# Fitting a nanobody to glucosyl-3-phosphoglycerate synthase

How should a binder cover a surface where hydrocarbon side chains lie among hydroxyls, charges and exposed backbone? Burying hydrocarbon generally pays, but a polar group that gives up its water needs a new partner. This site on glucosyl-3-phosphoglycerate synthase from Alicyclobacillaceae poses that problem across helix, strand and loop.

Target sequence: MAPESHNCEGGQRPVKVCVLIPAWNEADRIDQTILAVRTLDIVDEIWVIDDGSTDDTYRVSMEAGARVIRHSTNYGKGAALYSGMLVADADIVVFLDADLCETAVECEKLIRPLLEDRCDMTIGQLPKPLKGGFGLVKNFARGGIRKLGGIEVQAPLSGQRALNRRVLDAIGNLGSGYGVEVGMTIDAARKGMRLLEVEVNMKNREYGRDLRGFVHRGKQLIQIARVLLSRWQMR

Starting nanobody: EVQLVESGGGLVQPGGSLTLSCAASGFAVSKANMAWYRQAPGKKRELVAYILDTGETDYMKSVKGRFTISRDNAKNSVYLQMNSLRAEDTAVYYCAAFVLLTAQLYWGQGTLVTVSS

Computed backbone of the complex, before any changes:
């Protein structure tokens, strides 16, 4: 309804949908992800944000048909996503992990509710991972979102999301890592945006490469805590 | 405190030229992705050009070859040189900065460009 009326003079143009894929050293899988997304006629552009990769991520992404921008060094997922939002200039932005491969086609399920104006943000509920390892981080994030955002979400850490223009304009300064997802969820909820969780049959690279997985979980808790503290100090 | 102040807008005849400036404070333009957007009356805001922290640039199709984005790190400023201006380039032009280290997006207040006989 009402939000689209301000642009009705040009309203015969289709809604522009851009997929943003932040990537750091994903040369082995990113082409499959890009090619899968390219099969979807509702996607207008695919942008890869090469966050300072040292492997062939840049070249492989270009050859698979994505538009690519590069960071001079690794600034983190949040910086990559915001860089993508700056250049994509879209009505709907879809965040997808670089390693989804063929399962990236499931992002159509994230996009369609926004095209139908049933919500302002979709959050992809992925199947449970083969290795359990997110329980503590996930529960911390859920608790924070409930306390600071006033809503309950089942997949608070999902990076597979679609956002419309209202949400893009409403989200504030986000943290890094999983803080980005938590922060945007809280900001959207506080601004009264309509959130919808959608089951998607997506698979990303297993999180639990054991040693690196433990280090990542510690960092993720800190990143989430910083975002929660920031929102606690705001009204 | 981050600020972006656009200047250089004005009235210009078709075929003319104009240079927009965006003076940044509170961050180094070399550590940000910088962009120009424009919004014509009754239309959606659209990306015109960008310059990344790497120095890479790109342009929307309709302005490629006519507009040039550039950066001056010493003056901490970004410019948009607009040549061969057309009536359809009439819009409010906005400078935008994405500061990479803080992952924060900032907007200027805009400067009006009118291309008219």
């Amino acid at each position: 309804m009402a939000p689209e009326s301000h642009n009705c003079e040009g309203g015969q143009r289709p809604v522009k949908v851009c997929v943003l894929i932040p990537a750091w050293n994903e040369a082995d899988r990113i082409d499959q992800t890009i090619l899968a997304v390219r099969t979807l006629d509702i996607v207008d552009e695919i942008w890869v944000i090469d966050d300072g990769s040292t492997d062939d991520t840049y070249r492989v992404s270009m050859e698979a048909g994505a538009r690519v921008i590069r960071h001079s060094t690794n600034y983190g997922k949040g910086a990559a996503l915001y860089s993508g939002m700056l250049v994509a200039d879209a009505d709907i932005v879809v965040f997808l992990d670089a390693d989804l491969c063929e399962t990236a086609v499931e992002c159509e399920k994230l996009i369609r509710p926004l095209l139908e104006d049933r919500c302002d943000m979709t959050i992809g509920q992925l199947p449970k991972p083969l290795k359990g390892g997110f329980g503590l981080v996930k529960n911390f994030a859920r608790g924070g979102i409930r306390k600071l955002g006033g809503i309950e979400v089942q997949a608070p850490l999902s990076g597979q999301r679609a956002l419309n223009r209202r949400v893009l304009d409403a989200i504030g300064n986000l943290g890094s890592g999983y803080g980005v997802e938590v922060g945007m969820t809280i900001d959207a909820a506080r601004k009264g945006m309509r959130l919808l969780e959608v089951e998607v049959n997506m698979k990303n690279r297993e999180y639990g490469r054991d040693l690196r997985g433990f280090v990542h979980r510690g960092k993720q808790l800190i990143q989430i805590a910083r975002v929660l503290l920031s929102r606690w100090q705001m009204r | 405190e981050v600020q972006l102040v656009e200047s250089g807008g004005g009235l210009v005849q078709p075929g003319g030229s104009l240079t927009l400036s965006c003076a940044a404070s509170g961050f180094a333009v070399s550590k940000a992705n910088m962009a120009w957007y424009r919004q014509a009356p009754g239309k959606k805001r659209e990306l015109v050009a960008y310059i990344l922290d790497t120095g890479e640039t790109d342009y929307m199709k309709s302005v490629k070859g006519r507009f040039t984005i550039s950066r001056d790190n010493a003056k901490n400023s970004v410019y948009l040189q607009m040549n061969s201006l057309r009536a359809e380039d009439t819009a409010v032009y906005y400078c935008a900065a994405f500061v990479l280290l803080t992952a924060q997006l900032y907007w200027g207040q805009g400067t009006l460009v009118t291309v008219s006989s």

None of these binders has been made or assayed; all structures and outcomes are computed. Numbering is sequential along each chain and follows no antibody scheme. Each trial ranks a variant against the reference, the best design so far.

## Trial 1: Thr102Ile

What happens when Thr102, in the binder's CDR3 loop, becomes the more hydrophobic isoleucine?

Result: The substitution is predicted to be neutral, and the reference stands. Threonine only grazes target Leu174, and isoleucine finds no lasting partner, so the added hydrocarbon seems to have nothing to cover.

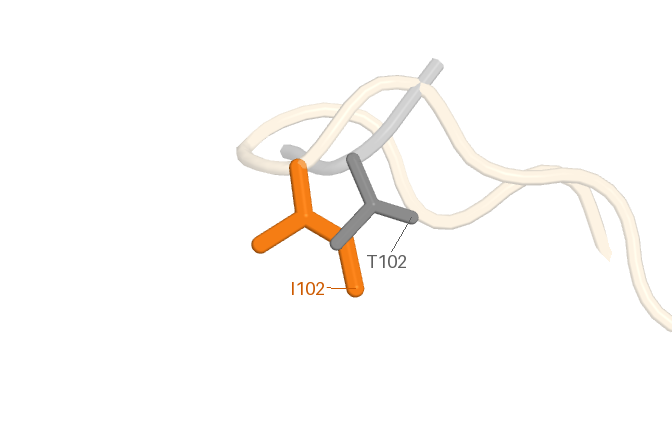
Thr102Ile, with the old side chain gray and the new one orange; target residues, blue in close-ups, are too distant to appear here. In every panel, a dashed line is a polar contact in that particular model; the text follows the consensus of the predictions, so the two can differ.

## Trial 2: Asp53Asn

Does it matter if Asp53 in the binder's CDR2 keeps its shape but loses its charge?

Result: Computed binding goes down. Aspartate hydrogen-bonds to both the backbone and side chain of target Ser72, while the asparagine variant cannot be placed reliably. An amide replaces an accepting oxygen with a donor group, which may suit this loop less well.

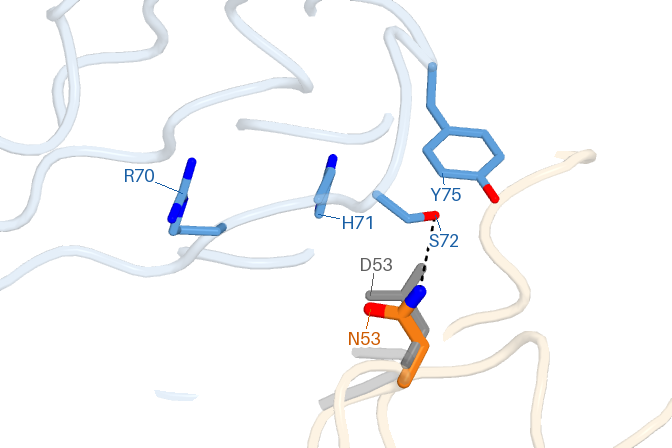
Asp53Asn beside target Arg70, His71, Ser72 and Tyr75.

## Trial 3: Leu101Glu

What follows from putting a negative charge in place of the binder's Leu101, in CDR3?

Result: Glutamate is predicted to be tolerated, without gain, so leucine stays. Leucine rests against target Tyr75, whereas glutamate merely brushes it. That packing apparently contributes little.

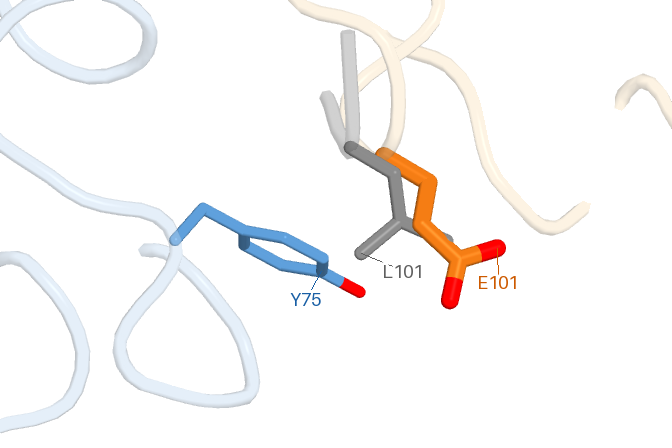
Leu101Glu beside target Tyr75.

## Trial 4: Thr54Trp

How does the complex respond when the binder's small Thr54, in CDR2, becomes tryptophan?

Result: The substitution is predicted to destabilize the complex. Threonine lies against target Ser72, and with tryptophan no dependable binding arrangement emerges. The indole may be too bulky to sit beside this loop.

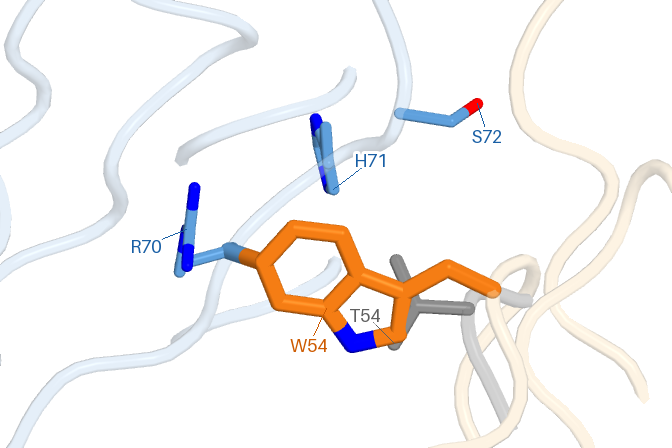
Thr54Trp with target Arg70, His71 and Ser72.

## Trial 5: Leu105Ile

Does moving a methyl branch, from leucine to isoleucine at binder position 105 in CDR3, change anything?

Result: Leu105Ile is predicted to be beneficial, and the variant becomes the reference. Leucine only skims target Leu86 and Asn173, whereas isoleucine packs against Tyr82 on the target helix. Branching nearer the backbone plausibly presents a better surface to that ring.

Packing also shifts elsewhere. Binder Asn33, Leu47 and Tyr50 gain contact with target Leu86, while binder Ala35, Leu47 and Phe98 lose target Leu86, Val87 and Ala79, respectively.

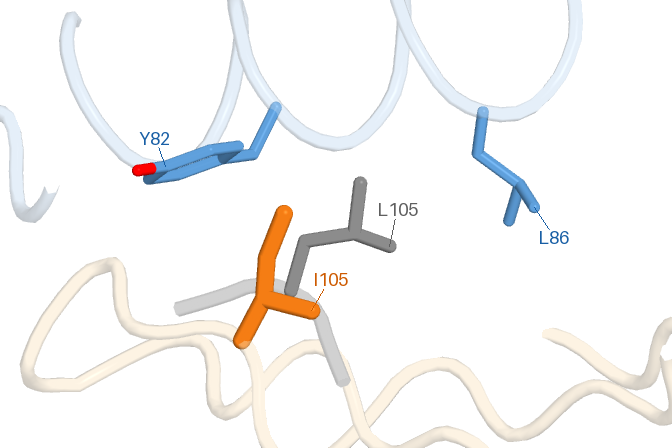
Leu105Ile with target Tyr82 and Leu86.

## Trial 6: Ala103Asn

What does an amide do in place of the methyl group of binder Ala103, in CDR3?

Result: Computed binding is essentially unchanged, and alanine stays. In the reference it touches target Gly78 and Tyr82. Asparagine keeps these contacts, adds Ala79, hydrogen-bonds to the backbone of target Ala79 and Gly175, and bonds through its own backbone to Tyr82. Binder Asp53 also gains a hydrogen bond to target Tyr75. The new bonds may only repay the cost of stripping water from these groups.

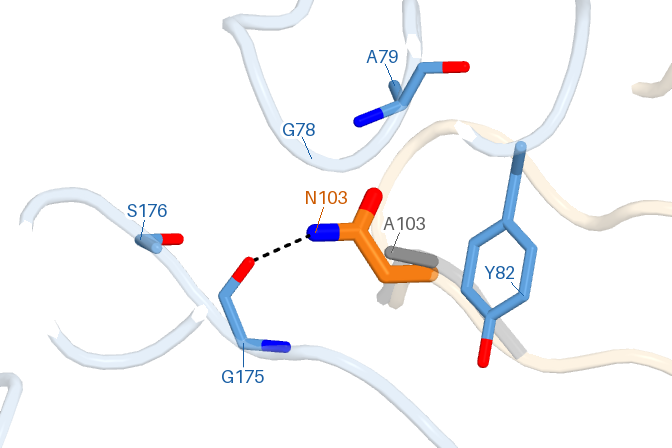
Ala103Asn among target Gly78, Ala79, Tyr82, Gly175 and Ser176.

## Trial 7: Leu100Met

How does flexible, unbranched methionine compare with the binder's Leu100 in CDR3?

Result: It is computed to be unfavorable. Leucine contacts target His71, Tyr75 and Ala79; methionine keeps the rings but loses Ala79. The packing shifts that accompany Leu105Ile elsewhere are also reversed. Leucine's branched tip may fill this space better, with less flexibility to give up.

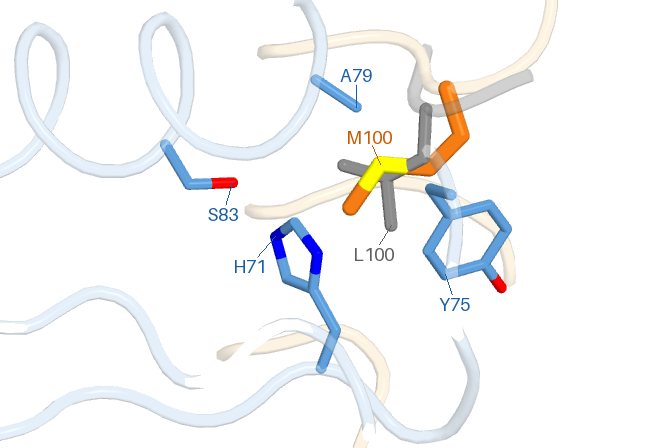
Leu100Met with target His71, Tyr75, Ala79 and Ser83.

## Trial 8: Leu100Val

And if the same leucine becomes valine, branched but shorter?

Result: Valine is predicted to be strongly deleterious. Where leucine spans target His71, Tyr75 and Ala79, the variant yields no trustworthy model of the interface. Valine probably lacks the reach. Taken with methionine, it suggests that hydrophobicity alone is insufficient here, and the reference keeps leucine.

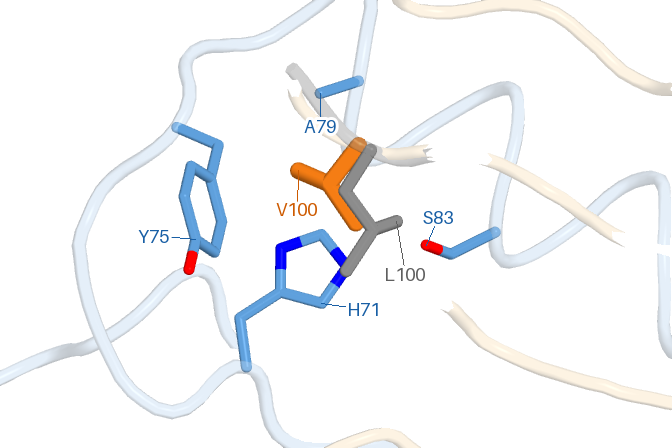
Leu100Val with target His71, Tyr75, Ala79 and Ser83.

## Trial 9: Phe98Asn

What comes of exchanging the binder's aromatic Phe98, in CDR3, for small, polar asparagine?

Result: Computed binding goes up, and Asn98 joins Ile105 in the reference. Phenylalanine lies against target Tyr82 and Leu86. Asparagine retains the Tyr82 contact and hydrogen-bonds to target Ser83 and the backbone of Ala79, apparently satisfying polar groups on the helix that a phenyl ring cannot.

Binder Ala35 and Ile105 now reach target Leu86, binder Asn33, Leu47 and Tyr50 leave it, and Leu47 regains target Val87. Much the same rearrangement accompanies Leu100Met, so it is unlikely to explain the gain alone.

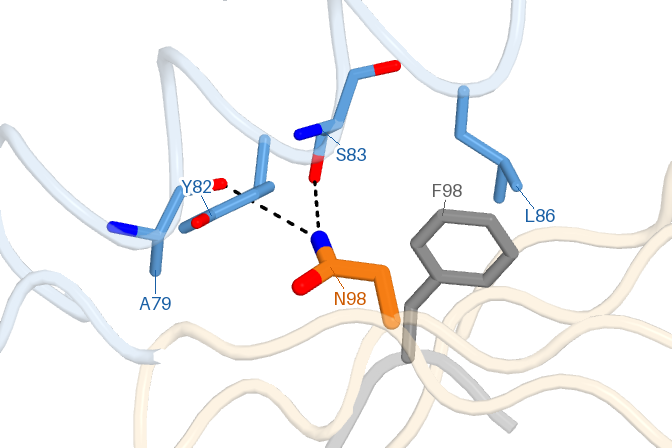
Phe98Asn with target Ala79, Tyr82, Ser83 and Leu86.

## Trial 10: Leu52Tyr

What is the effect of a phenol ring in place of the binder's Leu52, in CDR2?

Result: Tyrosine is predicted to be severely damaging. Leucine sits against Ile69 on a target strand, while the variant's placement is uncertain. The ring may crowd the interface, or its hydroxyl may lack a partner.

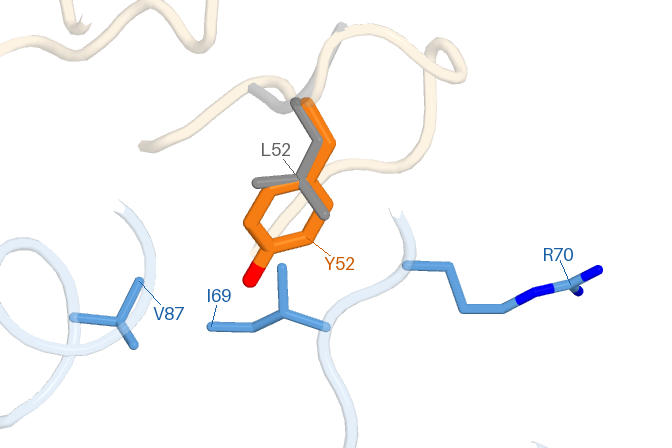
Leu52Tyr near target Ile69, Arg70 and Val87.

## Trial 11: Leu52Phe

What about phenylalanine at the same position, the ring without the hydroxyl?

Result: This substitution is computed to be unfavorable, though less so than tyrosine. Phenylalanine keeps leucine's contact with target Ile69 and adds Ser83 and Val87, so the contacts alone do not explain the loss. An awkward fit of the ring is one possibility.

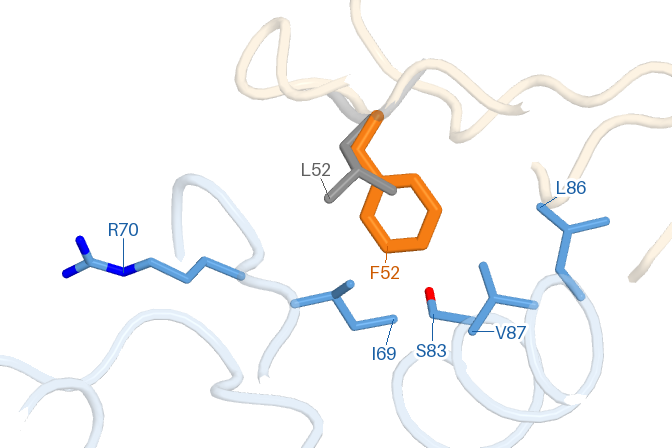
Leu52Phe among target Ile69, Arg70, Ser83, Leu86 and Val87.

## Trial 12: Tyr50Arg

How does positively charged arginine fare in place of the binder's Tyr50, in CDR2?

Result: Computed binding goes down sharply. Tyrosine covers target Ile69 and Val87; with arginine, no convincing complex is modelled. A likely reason is that these hydrocarbon side chains suit an aromatic ring and offer a buried charge no compensation.

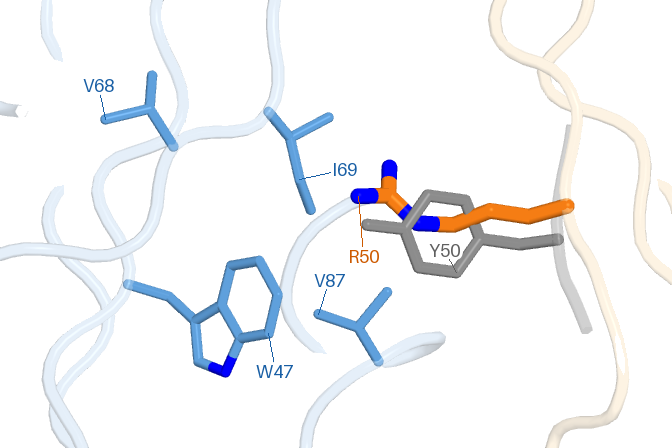
Tyr50Arg with target Trp47, Val68, Ile69 and Val87.

## Trial 13: Leu52Thr

Back at binder position 52, what does the smaller, more polar threonine do?

Result: It is predicted to be deleterious, and leucine remains. The packing against target Ile69 dwindles to glancing contact with Ile69 and Arg70. Considered alongside both rings, this points to a preference for a medium-sized aliphatic side chain.

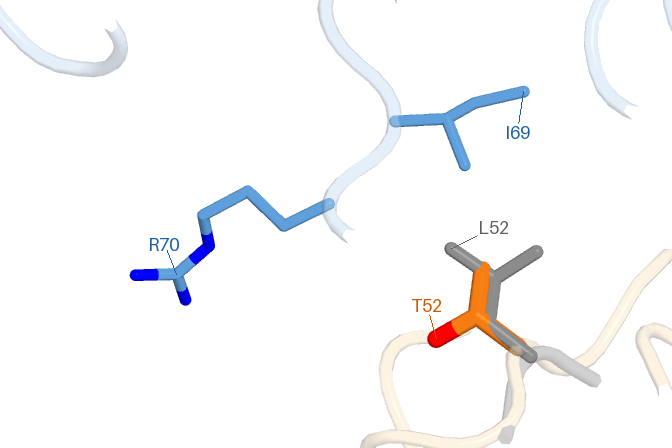
Leu52Thr beside target Ile69 and Arg70.

## Trial 14: Asn33Val

What happens when polar Asn33, in the binder's CDR1, becomes nonpolar valine?

Result: Asn33Val is predicted to stabilize the complex and enters the reference. Asparagine's hydrogen bond to target Ser83 gives way to valine packing against target Leu86. Binder Tyr37 also gains packing with Leu86, while Ile105 loses it. Because binder Asn98 already partners Ser83, the lost bond may cost little, although no trial tests valine without Asn98.

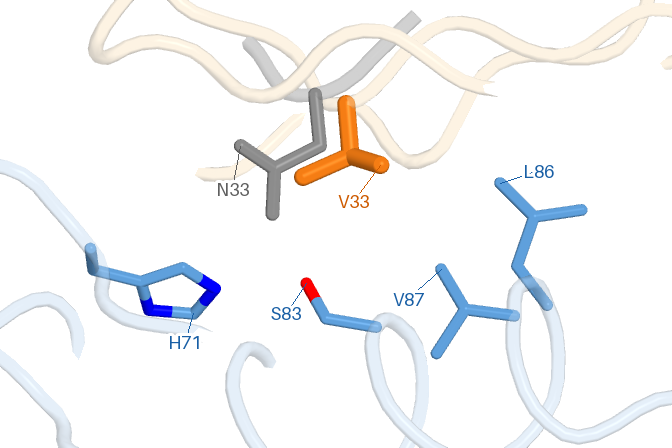
Asn33Val with target His71, Ser83, Leu86 and Val87.

## The design with Asn33Val/Phe98Asn/Leu105Ile

The highest-ranked variant carries Asn33Val/Phe98Asn/Leu105Ile. It is predicted to bind far better than the starting nanobody, and its interface is modelled with confidence.

Final sequence: EVQLVESGGGLVQPGGSLTLSCAASGFAVSKAVMAWYRQAPGKKRELVAYILDTGETDYMKSVKGRFTISRDNAKNSVYLQMNSLRAEDTAVYYCAANVLLTAQIYWGQGTLVTVSS

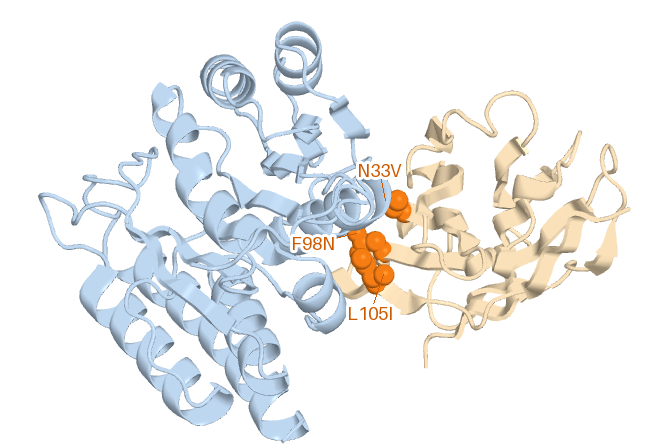
The whole final complex, with the target pale blue, the binder pale orange and the side chains of Asn33Val/Phe98Asn/Leu105Ile as orange spheres.

## What does this target want from a binder?

Along the target helix, the predictions favor compact nonpolar side chains, with binder Val33 and Ala35 against Leu86 and binder Ile105 against Tyr82. They also favor an amide at binder position 98 to meet target Ser83 and the Ala79 backbone.

Beside the helix, they favor the binder's aromatic Tyr50 over target Ile69 and Val87, its Leu52 against Ile69, and its Leu100 against target His71 and Tyr75. At target Ser72, the preference is for a carboxylate at binder position 53 and a small neighbor at 54. The binder framework adds contacts that no trial probes: Tyr37 with target Leu86, Leu47 with Val87 and Asp89, and a salt bridge from Lys44 to Asp91.

The predictions argue against arginine at binder position 50, rings or threonine at 52, asparagine at 53, tryptophan at 54, and valine or methionine at 100. The substitutions tried at 101 to 103 make little difference, even with added hydrogen bonds. Matching size and polarity to each patch appears to matter more to computed binding than accumulating contacts.